Mutating a nanobody against competence damage-inducible protein A

A glutamate stood out at this site, a negative charge on a helix among leucine, isoleucine and threonine neighbors. It belonged to the target, competence damage-inducible protein A from Entomoplasmatales (possibly a single domain of it), and the binder was a nanobody. All structures and outcomes here were computational predictions, untested by experiment.

Target sequence: MVDTGNSTERGLCKILYFLIDCGEQMKILATEVLTILHEQNLKISACESFTGGMFSNKLTNIPGSSKVFVGSFISYSETMKKNIVKVSKRVIKKYGVISQECAEEMVLKTQKLLKSHLTISFTGNAGPTSLENKNVGTAYISILFLGRLESFKFEMKTEDRYKFKIGAVNFAFKEILNLIKK

Starting nanobody: QVQLQESGGGTVQPGGSLKLSCSAAPEPGVTILLMGWFRQAPGQEREFVAGILWQIRSTYYADSVKGRFTISRDNAMNAVYLQMNSVKAEDTAVYYCAALVSDRNKPAGEYDVYWGQGTQVTVSS

Co-folded model of the target and the binder:
Amino acid sequence: MVDTGNSTERGLCKILYFLIDCGEQMKILATEVLTILHEQNLKISACESFTGGMFSNKLTNIPGSSKVFVGSFISYSETMKKNIVKVSKRVIKKYGVISQECAEEMVLKTQKLLKSHLTISFTGNAGPTSLENKNVGTAYISILFLGRLESFKFEMKTEDRYKFKIGAVNFAFKEILNLIKK
Amino acid sequence: QVQLQESGGGTVQPGGSLKLSCSAAPEPGVTILLMGWFRQAPGQEREFVAGILWQIRSTYYADSVKGRFTISRDNAMNAVYLQMNSVKAEDTAVYYCAALVSDRNKPAGEYDVYWGQGTQVTVSS
């Protein structure tokens, strides 16, 4: 019998275990994002809402991230979205804050304000109750990269707010990689 | 695919210095994300020594080598160094270079680790 164990995962775990906590697989994703953007002399910013800064936190856990990460807004309230980020009042009135249209405004306005090359936004309902008649576990995520705007609907059936936020951030890192590895 | 080639091992007296080198030859489309050094003494498990995030150049060290060892990369290209100062008998081991890589032609989130063949460092009087 050949023991084919998962040597690639074990090798990654050894490096992560001795360099970075093995239990944070997002560190590899975040490291790759920062590496590619740094290589191209590009900057990243974010406009977060329900994620509460978690995306930005995962990036800044990587030493040297300040060479690439500009900063983020934590636009948690509607007032923050309207008055600081300058999301259109008409967009919020017509579509609500939990919408693709709001997520797109969040990246457009944030990139203009922060002068980054890649910007990502998060808006959604982590629960436990519905907001704007949107199901718990629904988020809209937009990425603006060098003039290309991509939008996603992320859904996860869970009552765990932390699990939902982690899922959304993990999804976001993978979609950023899909865009910048082209 | 990345080929790793180590050099610089040998015998050194306690308190002395030694510099290890590792060159990496990645195939087209392969990106080095980090490189590092691990070591294995007889009867022991392979353990982390030092690592460097490739583009960002942030460095990491095991507690046992902090202040004594320095990892760096070549400004020209794909080489990493381990400067070993104030060496102790407990530093005797086979030292392995490792690289974490991604491939632009593979899906996001797929990574590989490559290892060198190892180079012996012996600290003795």

Residues were numbered sequentially along each chain, without an antibody scheme. Every mutation was in the nanobody, and each variant was built on the current lead, initially the starting design.

1. I56T with A108Q was predicted to bind far more weakly than the current lead. In CDR2, I56 had rested against target L34 and G64 and made a backbone hydrogen bond to K67, while A108 in CDR3 met target L177. The variant found no reliable binding position. Making two nonpolar contacts polar may have been the cause, but neither mutation was tested alone.

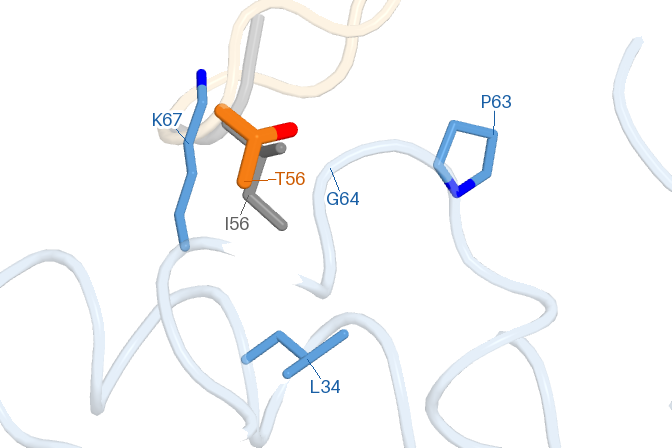
I56T overlaid on the earlier pose near target L34, P63, G64 and K67, with the old side chain gray, the new one orange and target residues blue. The close-ups each come from a single predicted structure, whose polar contacts are dashed; the discussion ignores those that don't recur across predictions.

2. The P107Y mutant was expected to bind less avidly than the current lead. P107, in CDR3, had only grazed target K181, yet the mutant could not be placed with confidence. So small a contact explained little; the proline may instead have shaped the loop.

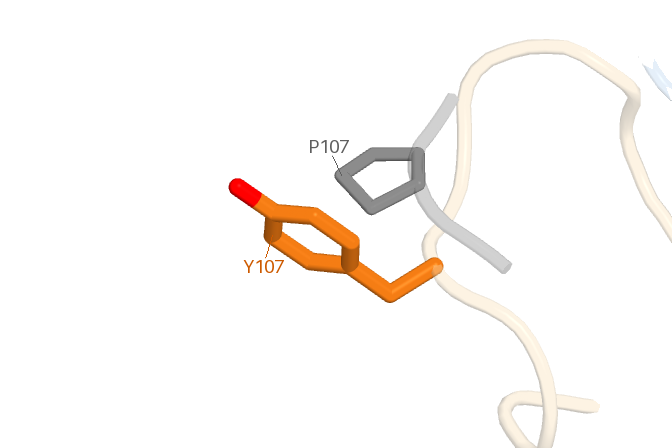
P107Y, with no target residue near enough to be drawn.

3. With D112Y, predicted affinity was retained. D112, in CDR3, had no consistent target contact, and tyrosine merely brushed target D3, probably too lightly to matter. The lead was unchanged.

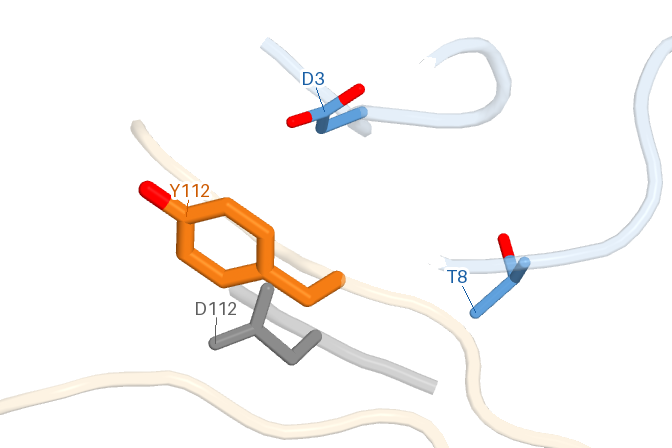
D112Y with target D3 and T8.

4. The modelled effect of S58N was neutral. In CDR2, S58 had hydrogen-bonded to the backbone of target P63 and G64. Asparagine lost those bonds but still lay against P63. Elsewhere, nanobody Q55 gained a backbone hydrogen bond to target H38 and nanobody A98 met target I15, perhaps compensating. The lead kept serine.

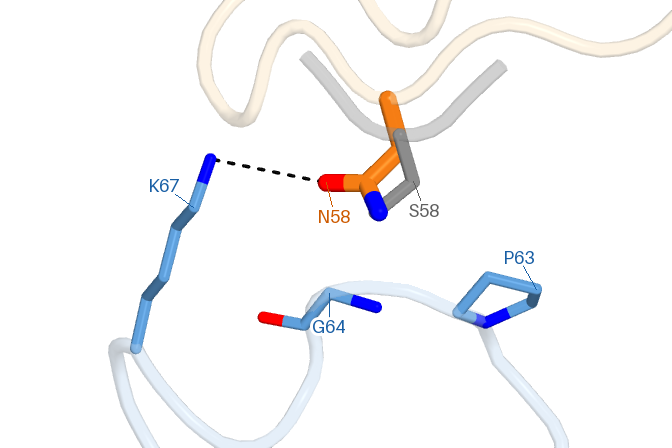
S58N with target P63, G64 and K67.

5. Y111D brought a decline in predicted affinity. Y111, in CDR3, had covered target I28, L29 and E32 and hydrogen-bonded to E32, the helix glutamate. The variant had no dependable pose. Aspartate presumably could not replace the ring's packing, and it would have put one negative charge near another.

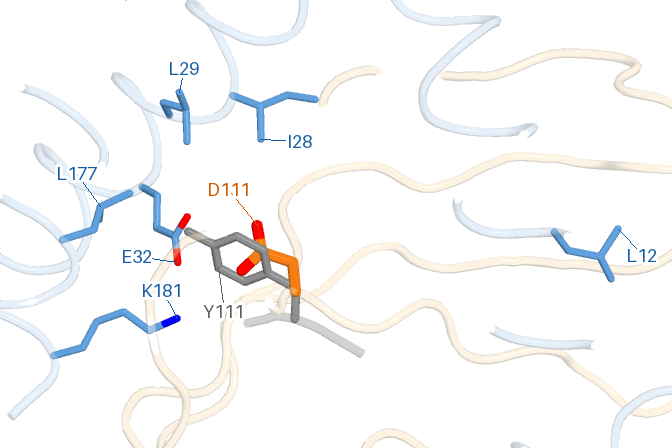
Y111D with target I28, L29, E32 and nearby residues.

6. Modelling placed L34I with A108P above the current lead. In CDR1, L34 had met target I15 and L19, whereas isoleucine only skimmed target T31. Proline extended the contact at 108 from target L177 to K174 and N178 as well. Nanobody I56 also reached target H38, and nanobody K106 gained a backbone hydrogen bond to target K181. Proline's rigid ring may have steadied CDR3 against this helix, although the credit could not be divided. Both mutations were carried forward.

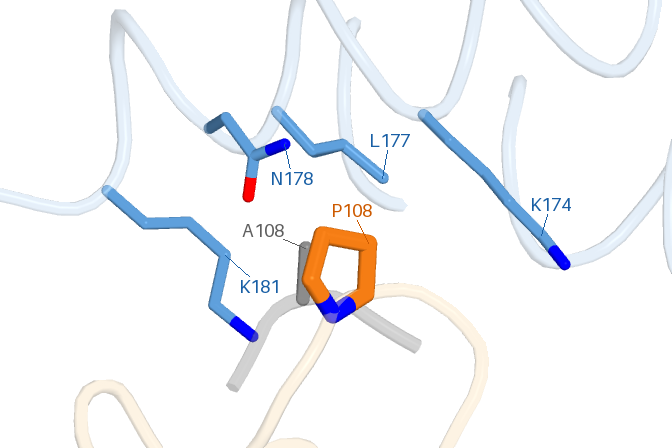
A108P with target K174, L177, N178 and K181.

7. The S58T mutant was expected to bind about as well as the current lead. Threonine preserved the hydroxyl, and like serine it lay against target P63 and hydrogen-bonded to its backbone. The extra methyl group apparently added nothing, and it was not kept.

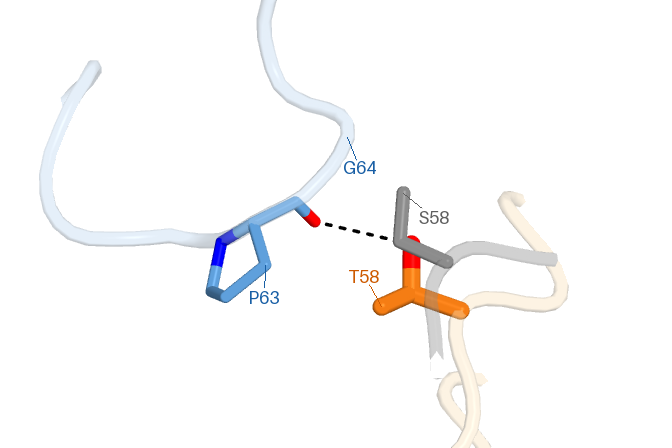
S58T with target P63 and G64.

8. With L33M, predicted affinity diminished. In CDR1, L33 had sat against target E32 and T35. Methionine exchanged T35 for T31, and nanobody I56 lost its packing against target H38 and K67. The longer, more flexible chain may have seated less well on the helix and disturbed CDR2.

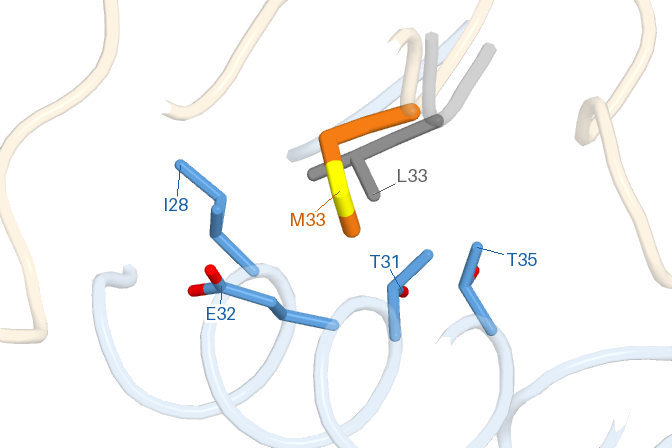
L33M with target I28, T31, E32 and T35.

9. The computed effect of G109L was strongly detrimental. G109, in CDR3, had made a backbone hydrogen bond to target Q25. Leucine met target L29 and K174 instead, and the nanobody shifted. Its R46 and L100 picked up target L12 and I20, respectively, but its I56 lost target H38 and K67, and its S102 no longer packed against target E32. The new contacts seemed to come at the price of the overall fit.

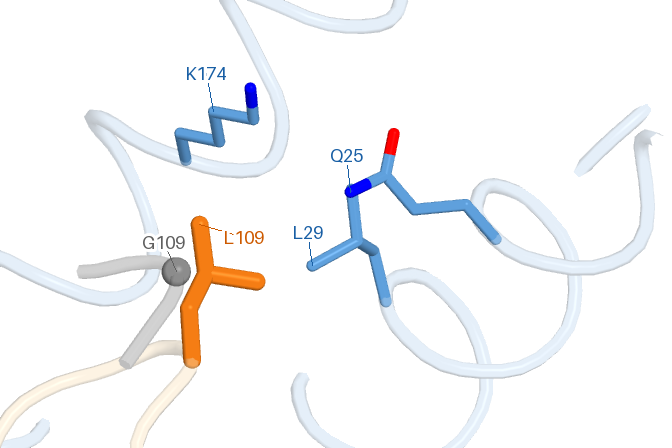
G109L with target Q25, L29 and K174.

10. Y111T brought a steep decline in predicted affinity. The tyrosine's contacts with target I28, L29 and E32 gave way to an uncertain pose. Threonine was uncharged and still had a hydroxyl, so charge alone could not explain the losses at 111. Both replacements lacked the aromatic ring's surface and reach.

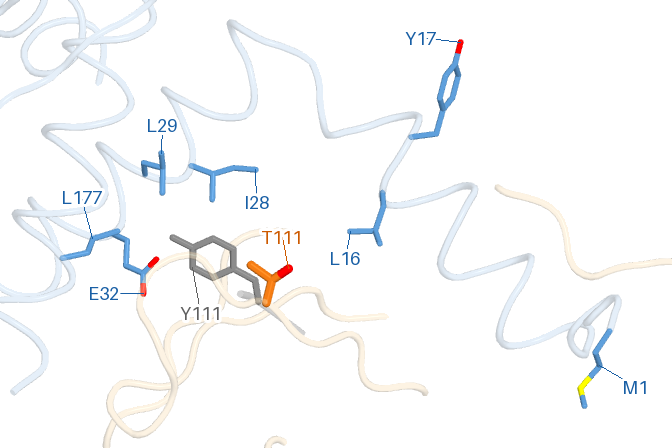
Y111T with target I28, L29, E32 and nearby residues.

11. Modelling put L33G with Y60Q far below the current lead. L33 had contacted target E32 and T35, and Y60, in CDR2, had lain against target F18 and P63. No convincing pose emerged. Both mutations removed nonpolar surface, and either or both could have been responsible.

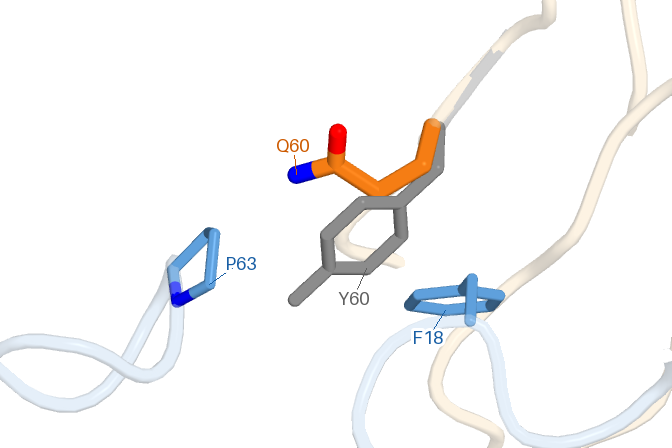
Y60Q overlaid on the earlier pose near target F18 and P63.

12. The Q55A mutant was expected to bind more avidly than the current lead. In CDR2, Q55 had touched target T35, H38 and E39 and hydrogen-bonded to H38. Alanine kept only T35 and E39, while nanobody R104 gained a hydrogen bond to the backbone of target K181. The local contacts did not explain the gain, though a smaller side chain may have let the nanobody settle more comfortably. Q55A joined the lead.

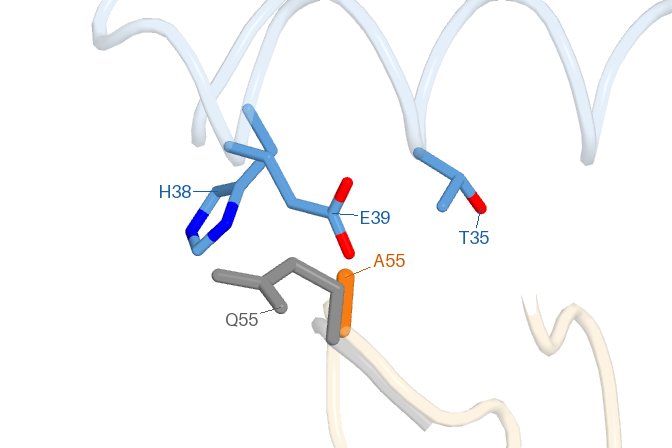
Q55A with target T35, H38 and E39.

13. With G109V, predicted affinity fell sharply. Glycine made only faint contact with target Q25 and L29 in the current lead, yet the valine variant could not be reliably positioned. Together with G109L, this suggested that the loop had little room here or needed a backbone shape that favors glycine.

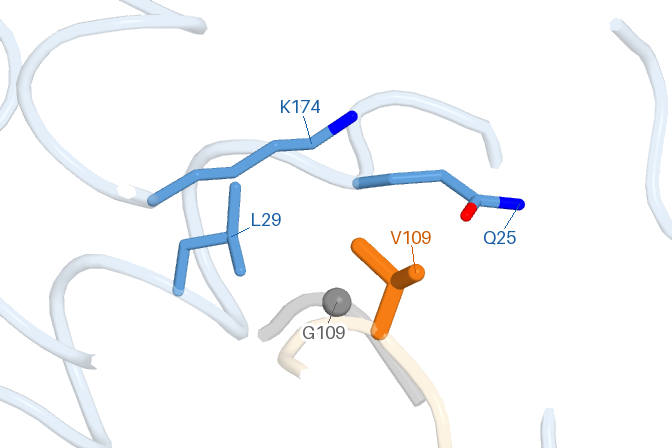
G109V with target Q25, L29 and K174.

14. The modelled effect of D112A was neutral. Neither aspartate nor alanine held a lasting target contact, so the charge appeared dispensable. The lead stayed as it was.

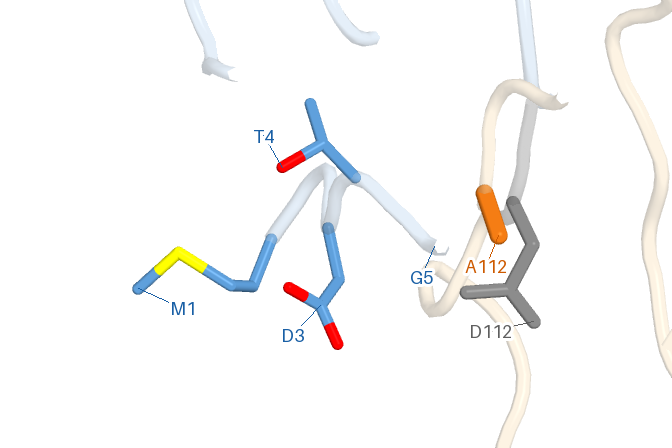
D112A with target M1, D3, T4 and G5.

15. I56L brought an improvement in predicted affinity. Leucine preserved the contacts with target L34 and G64 and the backbone hydrogen bond to K67. It also reached target H38, which isoleucine did not in the current lead. Branching one carbon farther from the backbone probably suited this hollow while keeping it nonpolar. I56L was carried forward.

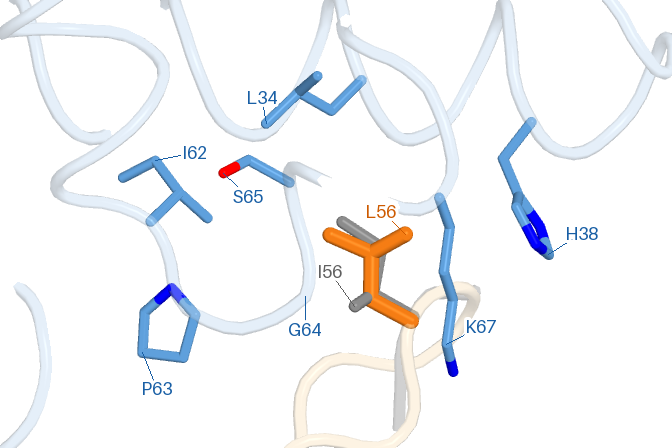
I56L with target L34, H38, G64, K67 and nearby residues.

16. D112A, tried on the updated lead, was predicted to bind at about the same level. Aspartate had no stable partner and alanine only grazed target D3, consistent with a position outside the main interface. It was not adopted.

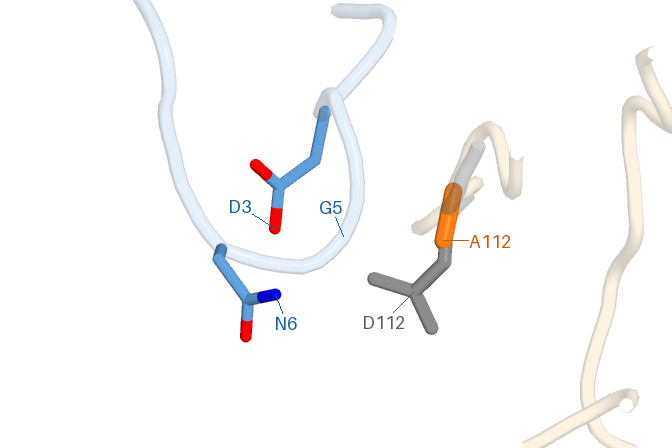
D112A with target D3, G5 and N6.

17. The V30I and L53I double mutant was expected to bind much as the current lead did. Position 30, in CDR1, had no regular target contact with either residue. In CDR2, L53 had lightly touched target L19, T31, I62 and P63, and isoleucine kept all but L19. Nanobody S58 gained a hydrogen bond to the backbone of target G64, without evident benefit. Neither conservative mutation was kept.

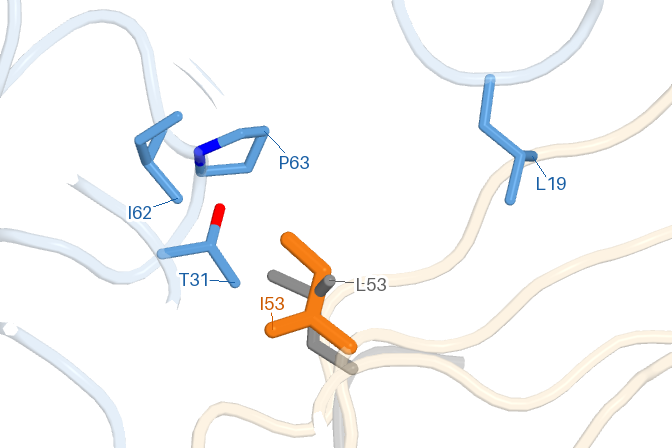
L53I with target L19, T31, I62 and P63.

The best design was variant 15, carrying L34I, Q55A, I56L and A108P. It was predicted to bind far better than the starting nanobody, with a confidently modelled interface.

Final nanobody: QVQLQESGGGTVQPGGSLKLSCSAAPEPGVTILIMGWFRQAPGQEREFVAGILWALRSTYYADSVKGRFTISRDNAMNAVYLQMNSVKAEDTAVYYCAALVSDRNKPPGEYDVYWGQGTQVTVSS

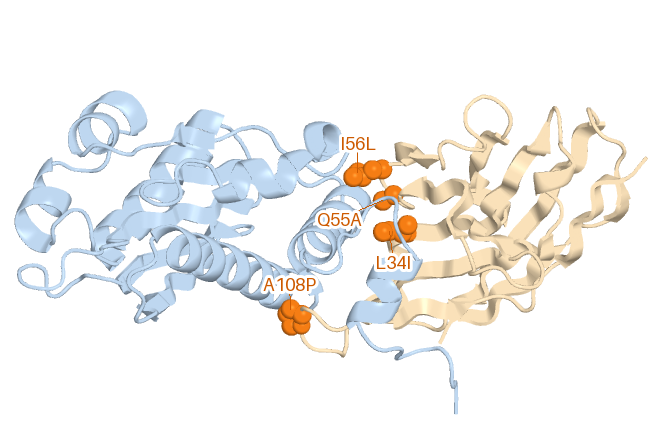
The final complex, with the target pale blue, the nanobody pale orange and side chains that differ from the start shown as orange spheres.

The predictions favored a binder built around target E32, with nanobody Y111 and S102 hydrogen-bonding to it and the tyrosine ring covering target I28 and L29. They favored leucine at nanobody 33 against target E32 and T35, a small alanine at 55, and leucine at 56 among target L34, H38 and G64. In CDR3 they favored proline at 107 and glycine at 109. Proline at 108, against target K174, L177 and N178, was supported only together with I34.

In the final model, nanobody I34, F48 and Y60 gathered around target F18, nanobody F38 and W115 met target I15, and nanobody D103, R104 and K106 made hydrogen bonds involving the backbone at target K181. None of these residues was mutated alone. Nanobody positions 58 and 112 tolerated every replacement tried, as did 30 and 53 as a pair. The predictions argued against bulk at 109, small polar residues at 111, tyrosine at 107, methionine at 33, and the paired losses of nonpolar contact at 33 and 60 or at 56 and 108.